Tuning an antibody Fv against a rhodanese-related sulfurtransferase

The target is a rhodanese-related sulfurtransferase from Anaerosporobacter, possibly a single domain of the full protein. The site is built mostly from helices and loops and mixes hydrophobic, polar and charged side chains.

Target sequence: MTFYGIKYNRMVGDIMCFETISAKALNTYMQSSSYILIDLRDYADYRRGHIPTARSIPYDDLMNNINQLDKGKKYILYCDRGSMSMLMSKELCTLGYSVINIYGGIHAYRGVLER

Starting Fv: VH: QVQLPESGPRLVKPSETLSLTCSVSGESINRIGLYWTWIRQHPGKGLEWIGNILDEDLADYSPSLKTRLTISIDTSKNQFYLRLNSATAADTAVYYCARFIDSLSAETGEEDDGLVWGQGTTVTVSS VL: DIVMTQSPLSLPVTPGEPASISCRSSQSLLYYSRFNLLDWYLQKPGQSPQLLIYLVSNRASGVPDRFSGSGSGTYFTLKISRVEAEDVGVYYCMQDLNGRYTFGQGTKVEIK

Structure prediction before any mutation:
């Protein structure tokens, strides 16, 4: 079992194949391993401000191309409040991707945003 | 089975602070993905959202109440709280605490108990 | 802030007849081009509100199939195909598009 800021995902009472972390834990995760951070919001929202290092891959674009991600990489996903990134995390982990969801999305993020 | 009894004074004098406690039983308040919510209902009126808390640092408040409102959480007691400063007669209402699991969370599992409501407690603001 | 407007506000019904309640939002409730974030609640006399319909058309557990919901964007409808005495109470639509819930004014359904 993992450490600080990581909790077993208990939303809806199921055991999930992906982890959910707080926005506070994000920096620790990004420092401990090579993660690719994905912003699932539309591109206009991304341009208005996104979490540093995030790549813009809107939800529908990722869903339509879900098998084209590199399974050798580790991903952290976020959206505006964490709901859509949770749905995508379930889809990706069911397909064998290594993925983490950010609880509360960018709304919960307190750091400086990048443009 | 989750239960959310509300407690606190039923009578508050004008200008005093309205303070309520929601005691959560049947699950941990520290569970990820839950919004701990206050909603009120004025006499003979509809429902009004007051605010949510997600964790100690992340509360969201109704704009009309934001300047007087604090919602806080104590995970060690499995409780969350409402403080509404400078009470007026307009704050007289039934106050509900609730646990929100947004509708999209239901799409990922078999959870169908959605927003779980407390029984409600009546607070009267009067001299 | 999203304003939710219900019609009618009072709905006297004869048992066995259909009933229909509409709900309009001041902006589209369509989220990520996939989900309309609109729920229906019923507050029976003397009780806390309870979830009736979520995501426009999904019945909550234990809700009879005489209840149905429809709509998209800014206009939504709750229908009761045959009203029963236990269906009395106040019906609310609610949006949660931005996590700041707003409710309609309520529709009081009562037996005439």
């Amino acid at each position: 079992m993992t450490f600080y800021g990581i909790k077993y995902n208990r939303m809806v009472g199921d055991i999930m194949c992906f982890e959910t972390i707080s926005a506070k834990a994000l920096n620790t995760y990004m420092q401990s391993s090579s993660y690719i951070l994905i912003d699932l919001r539309d591109y206009a929202d991304y341009r208005r401000g996104h979490i540093p290092t995030a790549r813009s891959i809107p939800y529908d674009d990722l869903m339509n191309n879900i098998n084209q991600l590199d399974k050798g990489k580790k991903y952290i996903l976020y959206c505006d409040r964490g709901s859509m990134s949770m749905l995508m995390s379930k889809e990706l982990c069911t397909l064998g991707y290594s993925v983490i969801n950010i609880y509360g999305g960018i709304h919960a993020y307190r750091g400086v945003l990048e443009r | 089975q989750v239960q959310l009894p509300e407690s606190g004074p039923r009578l508050v004098k004008p200008s005093e602070t309205l303070s309520l406690t929601c005691s959560v039983s049947g699950e941990s308040i520290n569970r990820i993905g839950l919004y701990w919510t206050w909603i009120r209902q004025h006499p003979g009126k509809g429902l009004e959202w007051i605010g949510n808390i997600l964790d100690e640092d992340l509360a969201d408040y109704s704009p009309s109440l934001k300047t007087r409102l604090t919602i806080s959480i104590d995970t060690s007691k499995n409780q969350f709280y409402l403080r509404l400063n400078s009470a007026t007669a307009a704050d007289t209402a039934v106050y509900y605490c609730a646990r929100f699991i947004d509708s999209l969370s239901a799409e990922t599992g078999e959870e169908d108990d959605g927003l779980v409501w407390g029984q409600g407690t009546t607070v009267t603001v009067s001299s | 802030d999203i304003v939710m407007t219900q019609s009618p506000l009072s709905l006297p019904v004869t048992p066995g007849e259909p009933a229909s309640i509409s709900c309009r939002s001041s902006q589209s409730l369509l989220y990520y081009s996939r989900f309309n974030l609109l729920d229906w609640y019923l507050q029976k006399p003397g009780q806390s509100p309870q979830l009736l319909i979520y995501l426009v058309s999904n019945r909550a557990s234990g809700v009879p199939d005489r209840f149905s919901g429809s709509g998209s964007g800014t206009y939504f409808t709750l229908k009761i195909s045959r009203v029963e005495a236990e269906d009395v109470g106040v019906y609310y639509c609610m949006q949660d598009l931005n996590g700041r819930y707003t409710f309609g004014q309520g529709t009081k359904v009562e037996i005439k």

All structures and binding effects described here come from computational prediction, and none has been measured in a laboratory. Antibody residues carry H: for the heavy chain or L: for the light chain, and target residues have no prefix. Numbering runs sequentially along each chain and follows no antibody scheme. Each variant is made from, and compared with, the best design so far, called the template.

Owing to H:L34F/L:Y32K, the predicted complex weakens greatly. In the template, H:Leu34 makes a backbone hydrogen bond to Tyr103, while L:Tyr32 in CDR-L1 lies against Arg41, Tyr59 and Met84. The variant cannot be placed reliably, so its contacts are unknown. Lysine plausibly fits poorly because it replaces a broad ring with a positive charge near Arg41, but either mutation could be responsible.

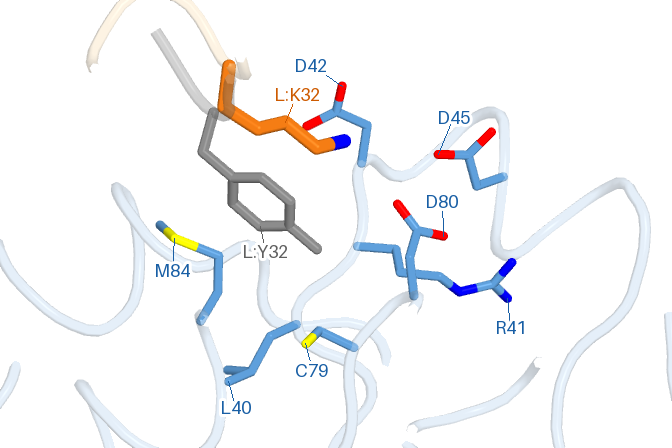
L:Y32K near Arg41, Asp80 and Met84, with the old side chain gray, the new one orange and target residues blue. Only one of the repeated predictions is pictured each time, with dashes for its possible hydrogen bonds; some don't hold up in repeat predictions, and the text doesn't count them.

Once H:L104I/L:G99E is in the sequence, affinity is predicted to be higher. In CDR-H3, H:Leu104 rests against Ser83, whereas isoleucine also reaches hydrophobic Met84 and Leu87. In CDR-L3, H-bonding becomes possible through a side chain: L:Gly99 merely grazes Arg81, but glutamate lies against it and hydrogen-bonds to His107. The Fv shifts, and H:Asp55 gains a salt bridge to Lys24. Either mutation may supply the benefit, and both enter the template.

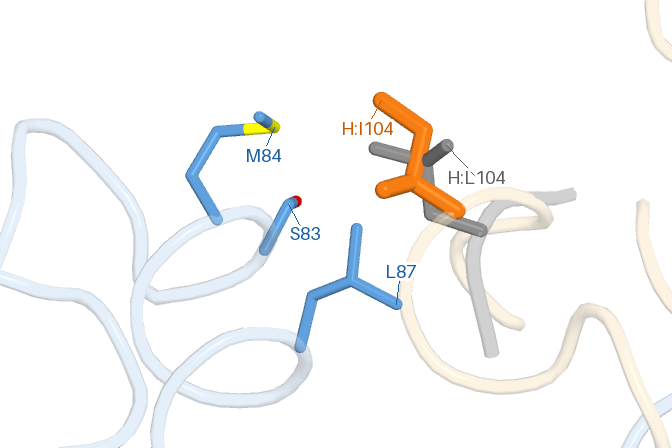
H:L104I beside Ser83, Met84 and Leu87.

Taken alone, the L:D96R variant is expected to bind less tightly than the template. L:Asp96 in CDR-L3 holds Arg81 through a backbone hydrogen bond and a salt bridge. Arginine keeps the former but loses the latter. The Fv moves and finds other contacts, which apparently cannot repay the charge reversal, so aspartate stays.

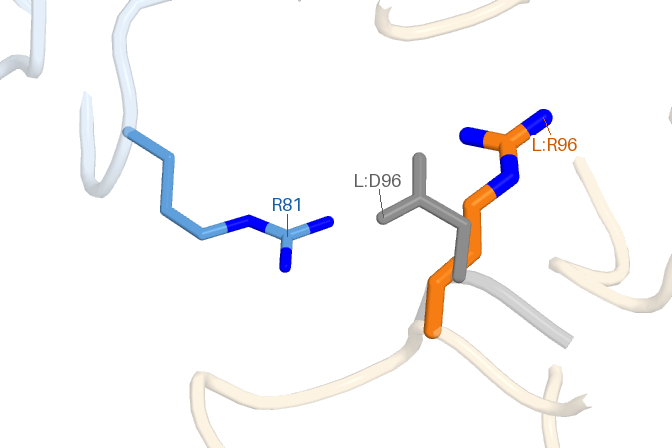
L:D96R beside Arg81.

The expectation for L:S61G is that it leaves binding about the same. Neither serine nor glycine at this CDR-L2 position contacts the target consistently. Elsewhere H:Ile32 loses its contact with Asn9, at no evident cost. The template is unchanged.

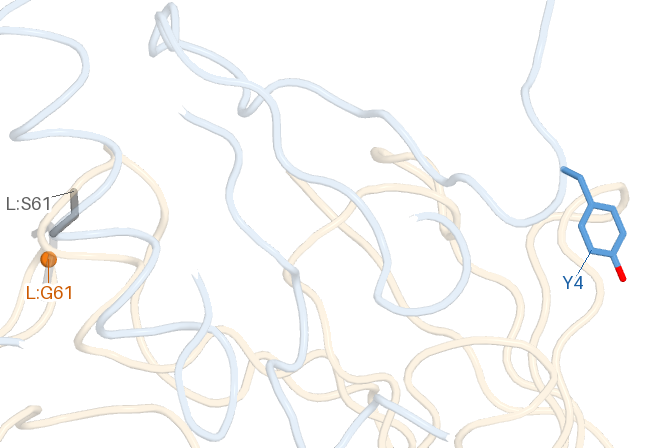
L:S61G shown with Tyr4.

For the H:D55E/H:D57S/H:D102I/L:Y54F variant, predicted affinity declines sharply. In CDR-H2, H:Glu55 preserves its salt bridge to Lys24, but H:Ser57 gives up the one that aspartate makes. In CDR-H3, H:Ile102 loses the hydrogen bond to Ser83 and only brushes Thr2 and Phe3. In the shifted pose, framework residue L:Phe54 gains a contact with Lys7, while H:Ile104 leaves Ser83 and Met84. Lost polar anchors are a likely cause, although no mutation is tested separately.

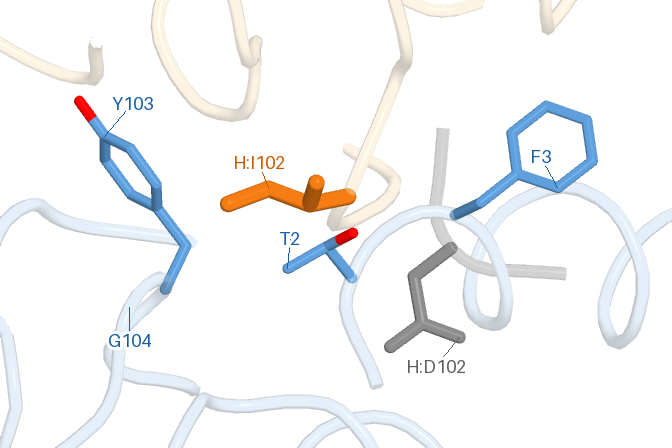
H:D102I with Thr2, Phe3, Tyr103 and Gly104, the old binder superimposed on the new pose.

Owing to H:E110N, the modelled complex strengthens. H:Glu110 in CDR-H3 has no lasting contact, and asparagine only skims Lys90. The pose adjusts, however, and H:Thr108 gains a backbone hydrogen bond to Lys90. The benefit may therefore be indirect, since the new side chain's own contacts explain little. This variant becomes the template.

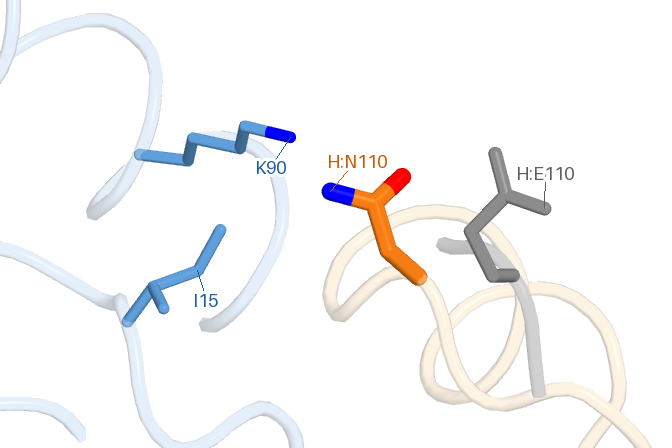
H:E110N with Ile15 and Lys90, the old binder superimposed on the new pose.

Once H:I101V/L:Y31F/L:L37N/L:D96S is in the sequence, computed affinity is far lower. In the template, H:Ile101 touches Val12, L:Tyr31 hydrogen-bonds to Asp80 and lies against Met84, L:Leu37 grazes Arg81, and L:Asp96 pairs with that arginine. No dependable arrangement emerges for the variant. Phenylalanine lacks the hydroxyl and serine lacks the charge, so a weaker hold on Asp80 and Arg81 is a reasonable inference.

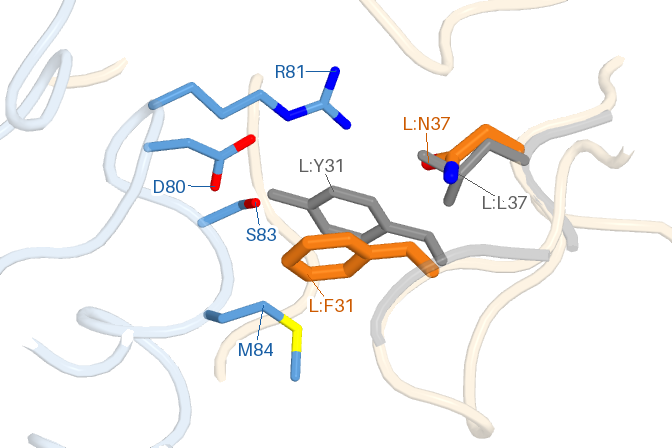
L:Y31F/L:L37N with Asp80, Arg81, Ser83 and Met84, the variant superimposed on the template's pose.

Taken as a whole, the H:L54M/H:S105L/H:A106L/H:T108S variant is predicted to bind more tightly than the template. In CDR-H3, H:Ser105 makes only glancing contacts, whereas leucine settles against Ser83, Met86 and Leu87. H:Thr108 covers part of that surface and Lys90, but its serine replacement lets go. Position H:106 has no steady contact before or after, and methionine at H:54 touches Tyr103 more lightly than leucine does.

As the pose shifts, H:Asp55 trades its Lys24 salt bridge for a hydrogen bond to Tyr103, and H:Asp60 replaces L:Glu99 as the hydrogen-bond partner of His107. Hydrophobic burial by H:Leu105 is an attractive explanation, but it is not isolated. All four mutations are carried forward.

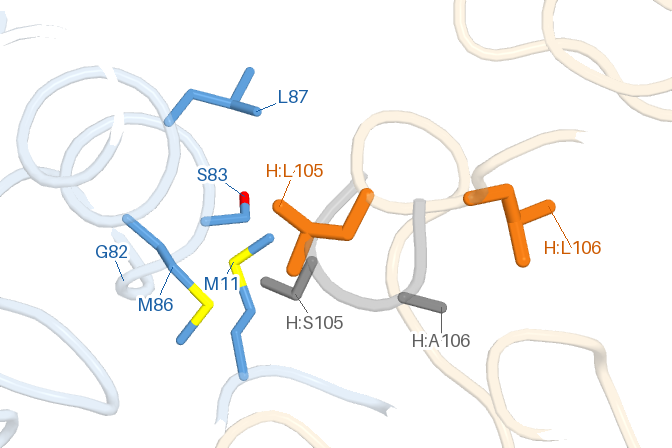
H:S105L/H:A106L with Met11, Ser83, Met86 and Leu87.

The prediction for L:S33K is that it leaves binding essentially unchanged. Serine and lysine at this CDR-L1 position both make only slight contact with the target's Asp60. Opposite charges are now close, yet no salt bridge forms, and the mutation is not kept.

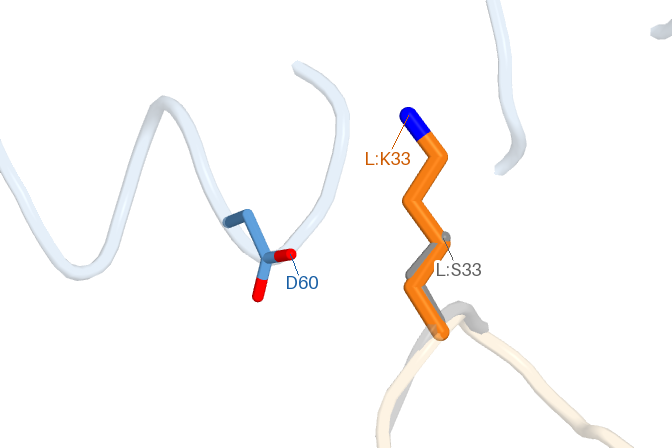
L:S33K near the target's Asp60.

For the H:L34I/H:Y35H/H:D57G/L:Y32D variant, modelled affinity declines steeply. In the template, L:Tyr32 nestles among Arg41, Tyr59, Asp80 and Met84 and hydrogen-bonds to both the backbone and side chain of Asp80. H:Asp57 pairs with Lys24, while H:Leu34 and H:Tyr35 offer little direct contact. The variant's placement is too uncertain to read. Plausible causes include exchanging a ring for a negative charge beside Asp80 and removing the partner of Lys24.

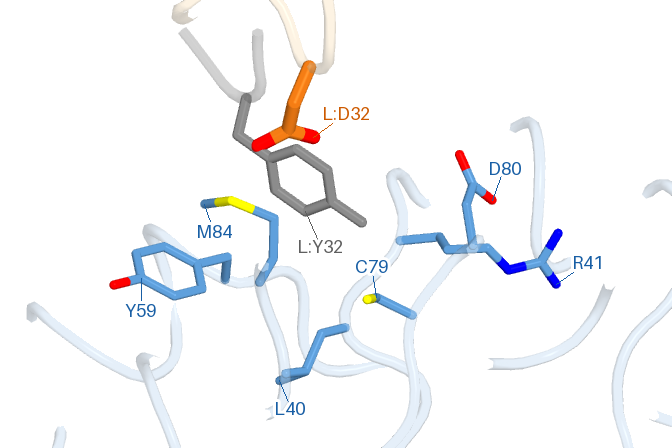
L:Y32D with Arg41, Tyr59, Asp80 and Met84.

Owing to H:L58F/H:E107Q/L:Y32H/L:S33D, the computed complex weakens severely. L:His32 retains only Met84 from the tyrosine's neighbors and loses the hydrogen bonds to Asp80. H:Gln107 forfeits a salt bridge to Lys90, L:Asp33 no longer brushes the target's Asp60, and H:Phe58 meets Ala108 as leucine does. His107 also switches from H:Asp60 back to L:Glu99. Loss of the tyrosine is the leading suspect, since the earlier variants lacking it also fare badly, though it is never mutated alone.

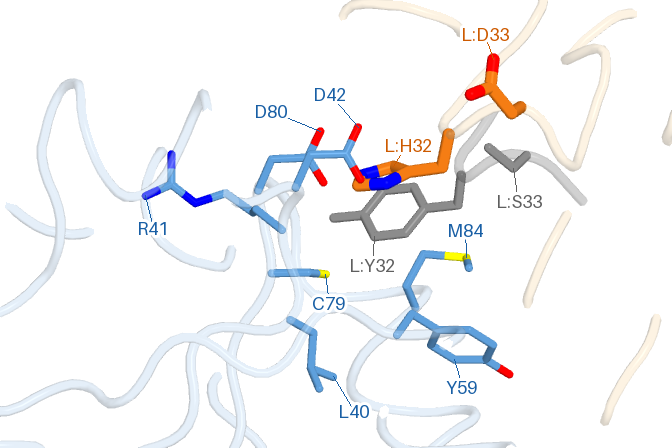
L:Y32H/L:S33D with Arg41, Tyr59, Asp80 and Met84.

Once L:R100T is in the sequence, expected affinity is about the same. Neither side chain at this CDR-L3 position engages the target steadily. Neighboring L:Glu99 gains a contact with His107 without evident benefit, and the template keeps arginine.

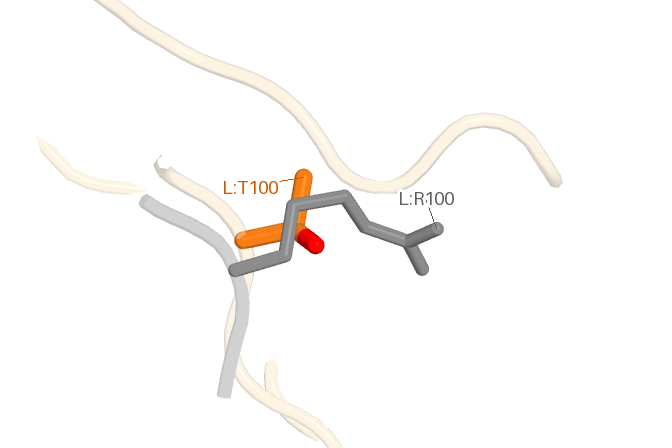
L:R100T, with no target residue near enough to be drawn.

Taken alone, the H:E107D variant is predicted to bind about as tightly as the template. H:Glu107 in CDR-H3 forms a salt bridge with Lys90 but also sits near negatively charged Asp14. The shorter aspartate engages neither, so lost attraction and relieved repulsion may cancel. Glutamate is retained.

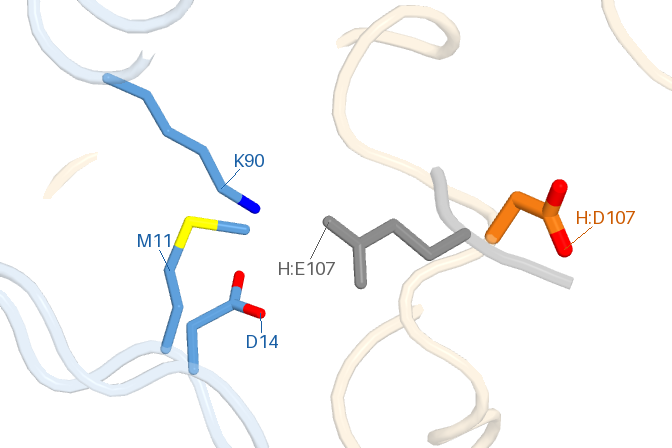
H:E107D with Met11, Asp14 and Lys90.

The expectation for H:D113E/L:L37A is that it weakens binding. Position H:113 in CDR-H3 makes no stable contact with either acid in place, and alanine at L:37 in CDR-L1 loses only a light touch on Arg81. These local changes hardly explain the result. Elsewhere, H:Asp60 fits less closely against His107 and H:Glu107 loses its salt bridge, suggesting an indirect effect on loop shape. The pair is not adopted.

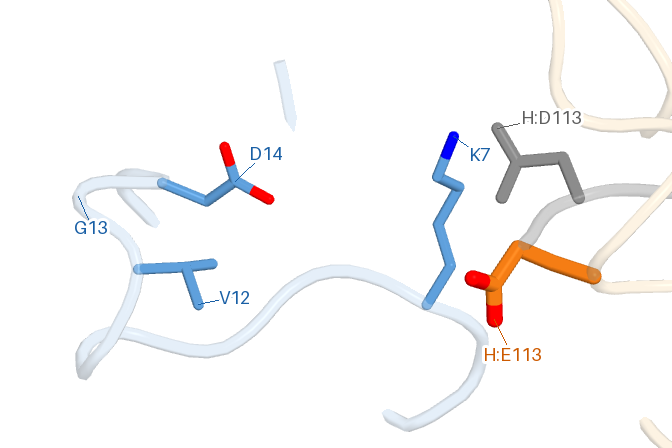
H:D113E with Lys7, Val12, Gly13 and Asp14.

The best design overall carries H:L54M/H:L104I/H:S105L/H:A106L/H:T108S/H:E110N/L:G99E. It is predicted to bind far better than the starting Fv, and its interface is modelled with confidence.

Final Fv: VH: QVQLPESGPRLVKPSETLSLTCSVSGESINRIGLYWTWIRQHPGKGLEWIGNIMDEDLADYSPSLKTRLTISIDTSKNQFYLRLNSATAADTAVYYCARFIDSILLESGNEDDGLVWGQGTTVTVSS VL: DIVMTQSPLSLPVTPGEPASISCRSSQSLLYYSRFNLLDWYLQKPGQSPQLLIYLVSNRASGVPDRFSGSGSGTYFTLKISRVEAEDVGVYYCMQDLNERYTFGQGTKVEIK

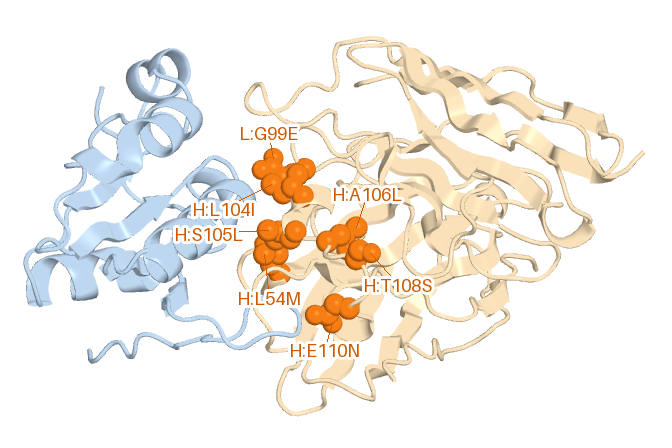
The whole final complex, with the target pale blue, the binder pale orange and side chains that differ from the start as orange spheres.

For this target, the predictions favor hydrophobic cover over the helix bearing Ser83, Met84, Met86 and Leu87, supplied by H:Ile104, H:Leu105 and L:Phe35. Next to it they favor tyrosines at L:31 and L:32, whose rings meet Met84 and whose hydroxyls can bond to Asp80. Acidic side chains suit the surrounding basic and polar residues: L:Asp96 and H:Asp102 at Arg81, H:Asp57 at Lys24, H:Asp55 at Tyr103 and H:Asp60 at His107. Nonpolar H:Ile32 and H:Leu58 add contact at Tyr103 and Ala108 respectively, and L:Arg34 pairs with the target's Asp60.

The clearest thing to avoid, on these predictions, is a positive charge at L:96 facing Arg81. Combined mutations also argue, less directly, against replacing either tyrosine, removing the acids at H:57 and H:102, or exchanging L:Leu37 for a smaller or polar residue. Single mutations at the fringe usually change little, although one that resettles the pose can improve predicted binding.